The target is Ribonuclease H.

Target sequence: MSASDNSISLPTTYTDYSIYTDGACSGNPGPGGWGAVILYWHGNSVNHRLYEFGGQPVTTNNRMELAAAINGISVLKASDGFDPALPIKLYSDSQYLILGMSGRLTKWKADGWRTSAKQPVKNREIWEKLCEVAQGLNIDWQWVKAHSGNPLNERADALANEGMTPFRLSAAA

Starting binder sequence: MAEFKESPDYLEYELRVPEGKYYISVYVDEDGATVRVERSTKDPELEDRVLKLAIKIMRKVLEKFRKKR

Predicted complex (target, then binder):
Amino acid sequence: MSASDNSISLPTTYTDYSIYTDGACSGNPGPGGWGAVILYWHGNSVNHRLYEFGGQPVTTNNRMELAAAINGISVLKASDGFDPALPIKLYSDSQYLILGMSGRLTKWKADGWRTSAKQPVKNREIWEKLCEVAQGLNIDWQWVKAHSGNPLNERADALANEGMTPFRLSAAA
Amino acid sequence: MAEFKESPDYLEYELRVPEGKYYISVYVDEDGATVRVERSTKDPELEDRVLKLAIKIMRKVLEKFRKKR
Repeated sequence: MSASDNSISLPTTYTDYSIYTDGACSGNPGPGGWGAVILYWHGNSVNHRLYEFGGQPVTTNNRMELAAAINGISVLKASDGFDPALPIKLYSDSQYLILGMSGRLTKWKADGWRTSAKQPVKNREIWEKLCEVAQGLNIDWQWVKAHSGNPLNERADALANEGMTPFRLSAAA
Repeated sequence: MAEFKESPDYLEYELRVPEGKYYISVYVDEDGATVRVERSTKDPELEDRVLKLAIKIMRKVLEKFRKKR
């Protein structure tokens, strides 16, 4: 290739993204935490990593699973050089999250956020936030078996528990 | 008349090491805490140490913000 072209824009440094999420809660309701590990890929190499985690004094496990996804996606979107056209794989051991995003959400919206039993859908406001942050993104929602030895899922789980810990200790005192 | 709660405690921390920079931010309010650690290293032991530091910082900021009854 001998041609020179001074108009070439610089290529992106990323080809795709991965987000590993987990939620934790002691009690229902009770103190809880969430964790997210965000990987920025260039081909088969991770060029950048971001960890985010947190906790709340009174929550539920399902709310923390949704929070992990919301925060993981939000921080990815805010990253320098984020390209919304690139594929994102989001991994969770929460069937609640995965089934919600893979089918139930469409039905809930069509039914005015009511279940087939005509009851209000729980956590509607959090689901709406998740829809908002995920809008326009190329997300592949991947279920993973809990505690199956995947190091990144284990990292997200550890972060969720660390985020929960100060609130669990305060509640016990 | 407007009611305002105290602004949340927020701390940003830059850690410089030969392998680069780590950025730690901690945000705390009455509803909870959020911690972010950006830029990892290829050295997994250093990464674990940075995460442990971030957790320690979160606990200290929480203690200052949220007092026990």

All structures and binding effects described here are computational predictions, and none comes from experimental measurement.

The first variant makes the swaps M58F/K68G in the binder's helix. Met58 rests against target Phe53 and Pro166, while Lys68 has no stable contact with the target. This binder is predicted to bind more weakly than the starting design, which remains the running best. Phe58 keeps both partners and adds target Gly163, but binder Ala33 and Val37 lose their packing on target Phe167 and Tyr51, respectively. The rigid ring may disturb the fit nearby, although the two swaps are not tested separately.

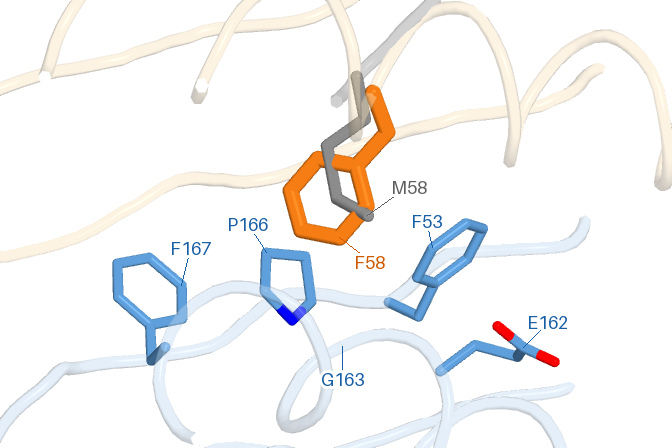
M58F is shown with target Phe53, Gly163, Pro166 and Phe167, with the old side chain gray, the new one orange and target residues blue. The close-ups each come from a single predicted structure, whose polar contacts are dashed; the text follows the consensus of the predictions, so the two can differ.

In V35K/R59W, the swaps replace Val35, which lies in the binder's third strand and meets target Phe53 through a backbone hydrogen bond and packing, and helix residue Arg59, which forms a salt bridge with target Glu162. Predicted binding drops sharply. The variant cannot be placed reliably on the target, so its contacts are unknown. A charge in a hydrophobic site and the loss of a salt bridge are both plausible causes.

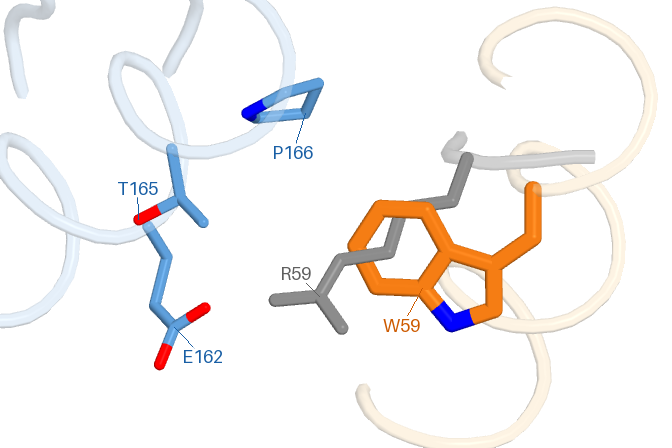
R59W is overlaid on the earlier design's pose, beside target Glu162, Thr165 and Pro166.

L62M changes a binder helix residue that lies against target Pro166 and Phe167. The swap is predicted to reduce affinity. Met62 retains both contacts and binder Arg36 gains packing on target Glu52, but binder Val37 no longer packs against target Tyr51, and binder Arg59 loses its salt bridge. Branched leucine may seat the helix better than flexible methionine does.

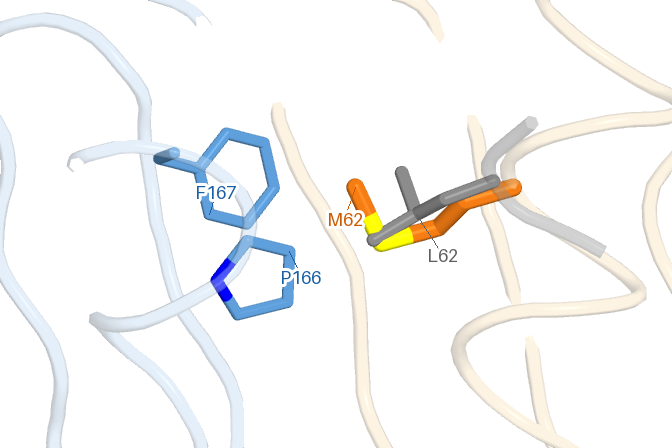
L62M is shown with target Pro166 and Phe167.

L62K replaces the same leucine, next to target Pro166 and Phe167, with a charged residue. The modelled grip on the target is looser than that of the running best. Lys62 keeps only Pro166, and binder Ala33 also loses Phe167, although binder Met58 gains target Gly163. Both results at position 62 suggest that this nonpolar patch prefers leucine's compact shape to a longer, unbranched chain.

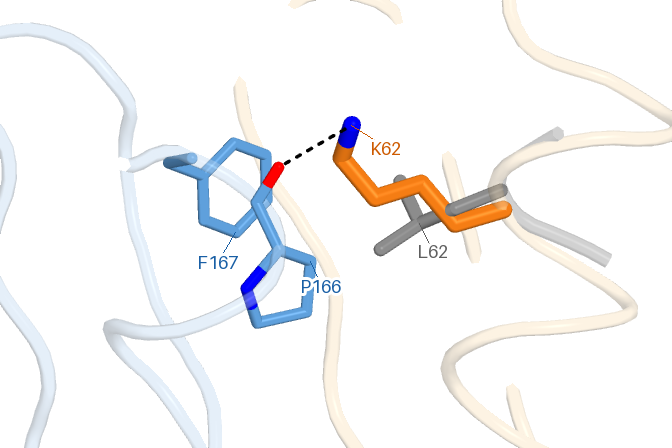
L62K is shown with target Pro166 and Phe167.

R39S/S40Y alters the end of the binder's third strand and the following loop. Arg39 lies against target His48 and forms a backbone hydrogen bond with target Arg49, while Ser40 only grazes target Arg49 and Tyr51. The variant is predicted to bind more strongly and becomes the running best. Ser39 preserves the backbone bond, and Tyr40 takes over the His48 contact. An aromatic ring may suit the histidine better than arginine does, but neither swap can be credited alone.

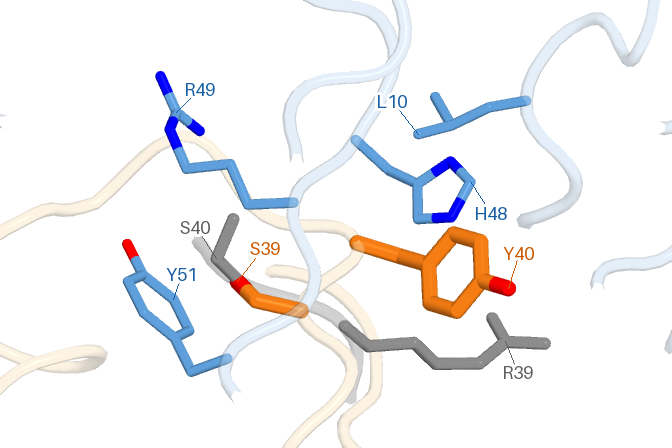
R39S/S40Y is shown with target Leu10, His48, Arg49 and Tyr51.

A33G/R59Q is made on this new background. Binder Ala33, in the third strand, pairs with the backbone of target Gly55 and touches target Phe167, while binder Arg59 now only brushes target Thr165. Computed binding is about equivalent to the running best, and the swaps are not kept. Gly33 holds the backbone bond but loses Phe167, and Gln59 meets target Pro166. These changes may be minor or may offset each other.

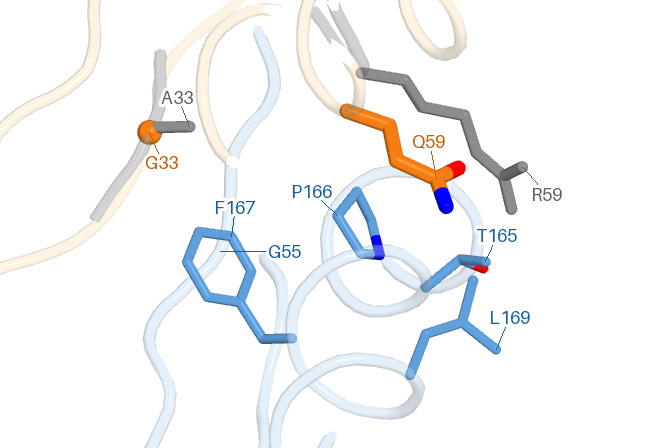
A33G/R59Q is shown with target Gly55, Thr165, Pro166 and Phe167.

V17L enlarges a residue in the binder's first strand that has no persistent target contact. Predicted binding rises, and the swap joins R39S/S40Y in the running best. Leu17 makes no persistent contact either, so the interface does not explain the gain. An effect on the binder's own packing is possible.

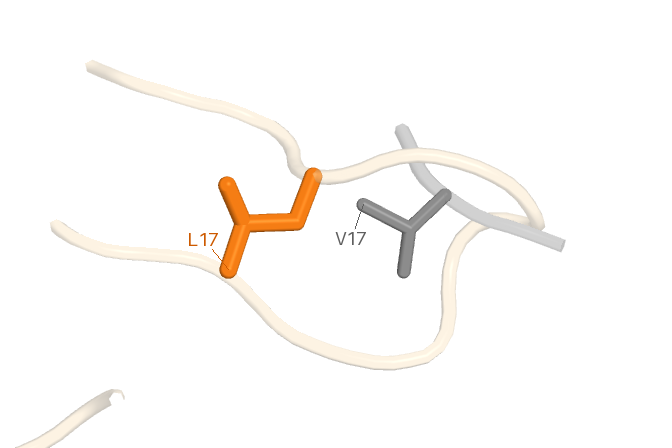
V17L is shown with the old binder overlaid on the new pose and no target residue near enough to draw.

S39L replaces a binder serine whose contact is a backbone hydrogen bond to target Arg49. The swap is predicted to be roughly neutral for affinity and is not carried forward. Leu39 keeps that bond and adds packing against target Tyr51. Binder Tyr40 gains a hydrogen bond to target His48, while binder Arg66 loses one to target Ser170. The backbone pairing, which persists with arginine, serine and leucine, may matter more here than the side chain.

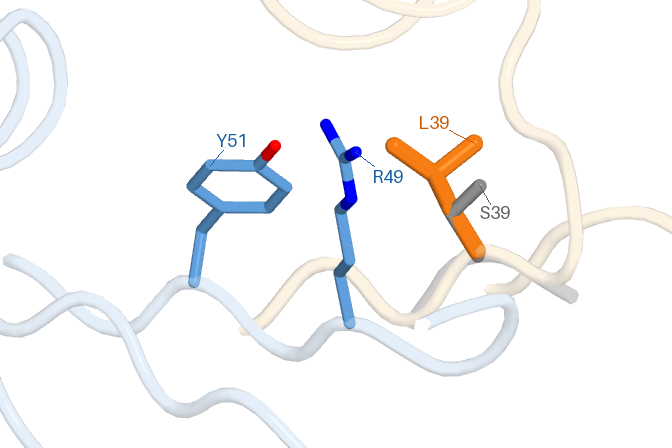
S39L is shown with target Arg49 and Tyr51.

Y40W enlarges the binder loop ring that leans on target His48. The modelled grip is about as tight as before, and Tyr40 stays. Trp40 contacts the same histidine, which suggests that either aromatic ring offers enough surface.

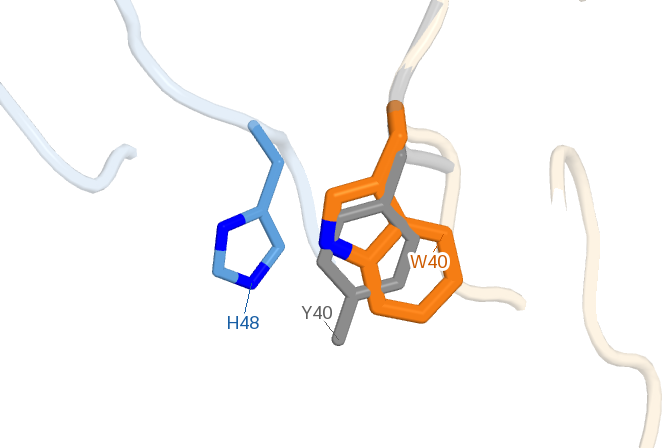
Y40W is shown with target His48.

A33M lengthens the binder residue that pairs with target Gly55 and touches target Phe167. This binder is expected to bind about as strongly as the running best, which is unchanged. Met33 retains both contacts and also reaches target Gly54 and Gly163. The site appears to have room for a longer chain without rewarding it.

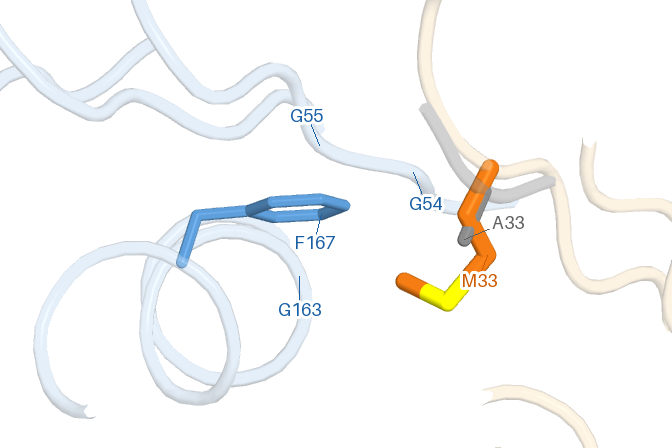
A33M is shown with target Gly54, Gly55, Gly163 and Phe167.

E47F/R59K changes two binder helix residues. Glu47 both hydrogen-bonds to and lies against target Tyr51, and Arg59 has only a marginal contact with target Thr165. Against the running best, computed binding is far worse. Phe47 still touches Tyr51 but lacks the hydrogen bond, and Lys59 has no lasting partner. Binder Val37 loses its Tyr51 packing, although binder Leu51 gains target Phe53 and Leu159. Losing the polar interaction at position 47 is a likely cause, but the paired swaps leave this unproven.

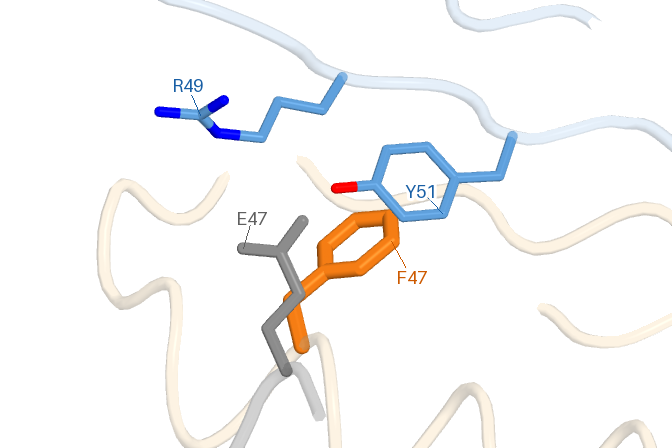
E47F is shown with target Arg49 and Tyr51.

D31E extends an acidic binder loop residue that skims target Gly55, Gln56 and Pro57. Predicted binding stays about level, and Asp31 is retained. Glu31 touches the same residues just as lightly, consistent with a peripheral position where extra length matters little.

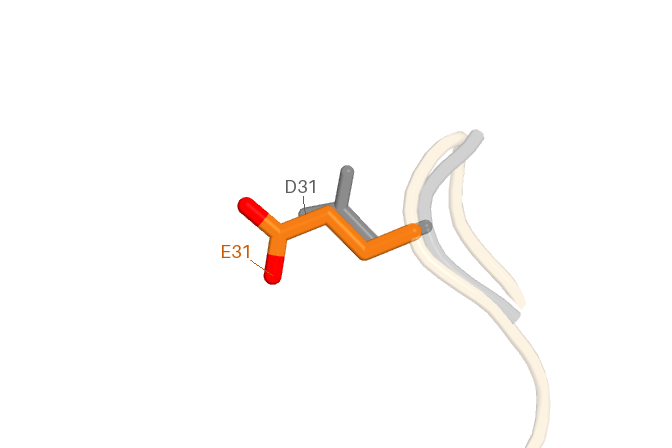
D31E is shown with no target residue close enough to draw.

A33L puts a branched side chain on the binder position beside target Gly55 and Phe167. Predicted affinity is essentially unchanged, and Ala33 remains. Leu33 preserves the backbone bond and the Phe167 contact and adds target Gly54. Together with the glycine and methionine variants, this suggests that position 33 contributes mainly through its backbone.

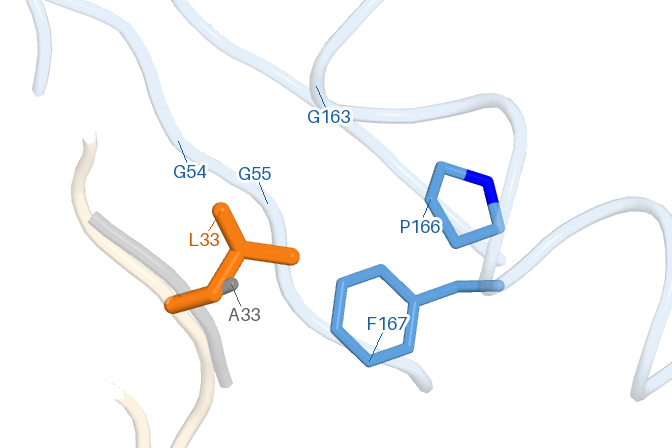
A33L is shown with target Gly54, Gly55, Gly163, Pro166 and Phe167.

V37E/M58G replaces two hydrophobic binder residues. Val37, in the third strand, pairs with the backbone of target Tyr51 and packs against that residue, while Met58 covers target Phe53 and Pro166. The modelled grip is far looser than before. Glu37 keeps only the backbone bond, Gly58 has no stable contact, and binder Ala33 loses target Phe167, although binder Glu47 gains packing on target Arg49. The loss of hydrophobic packing probably explains the result, and glycine may also destabilize the helix. Each swap's share is unknown.

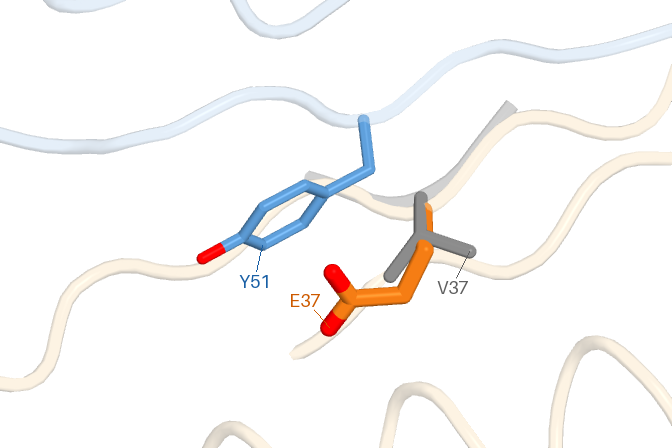
V37E is shown with target Tyr51.

E47D shortens the acidic binder helix residue that hydrogen-bonds to and rests on target Tyr51. This binder is predicted to bind more strongly and becomes the running best. Asp47 keeps both Tyr51 interactions and adds a salt bridge with target Arg49. Binder Thr41 also gains a hydrogen bond to Arg49, and binder Leu51 reaches target Leu159. The shorter side chain seems to place its carboxylate where it can engage both the tyrosine and the arginine.

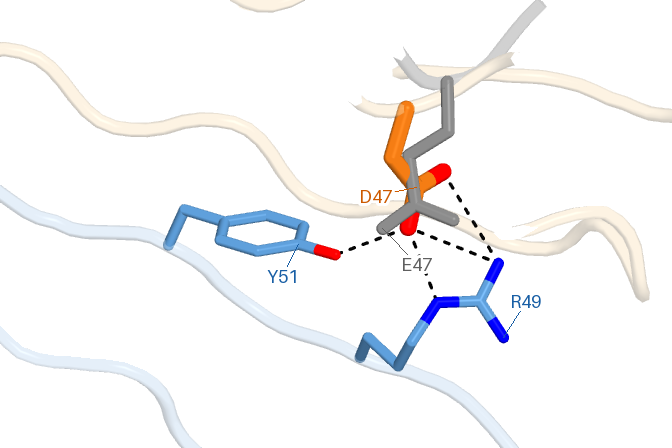
E47D is shown with target Arg49 and Tyr51.

The best design overall carries V17L/R39S/S40Y/E47D. It is predicted to bind far better than the starting design, and its interface is modelled with confidence.

Final binder sequence: MAEFKESPDYLEYELRLPEGKYYISVYVDEDGATVRVESYTKDPELDDRVLKLAIKIMRKVLEKFRKKR

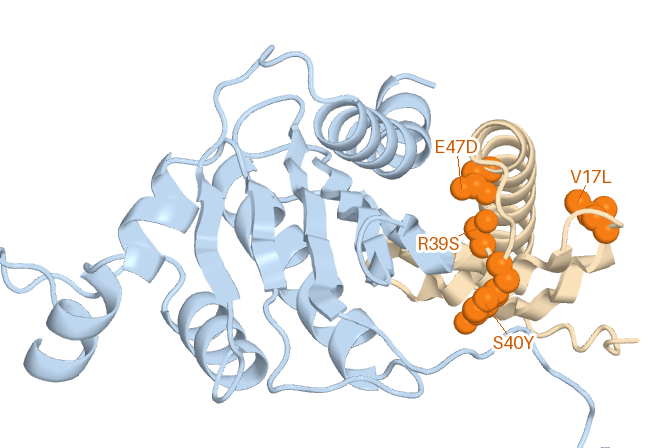
The final complex is shown with the target pale blue, the binder pale orange and the side chains that differ from the start as orange spheres.

For this target, the predictions favor a binder that pairs a strand with the target's sheet and lays a helix alongside. Binder positions 33, 35, 37 and 39 form backbone hydrogen bonds with target Gly55, Phe53, Tyr51 and Arg49, respectively. Positions 33 and 39 accept small or larger side chains, and extra contacts there bring no clear predicted gain. The favored hydrophobic center consists of binder Val35, Val37, Leu51, Ile55, Met58 and Leu62, which together cover target Tyr51, Phe53, Leu159, Pro166 and Phe167.

Around that center, the predictions favor a short acidic side chain at binder position 47, facing target Arg49 and Tyr51, and an aromatic ring at position 40, against target His48. Leucine is preferred over valine at binder position 17, away from the interface. Binder Arg36, Asp48 and Arg59 form salt bridges with target Glu52, Arg155 and Glu162, though no variant isolates their value. The predictions argue against methionine or lysine at binder position 62. Less certainly, because the evidence comes from paired swaps, they also argue against charges at 35 or 37, phenylalanine or glycine at 58, tryptophan at 59 and a nonpolar ring at 47.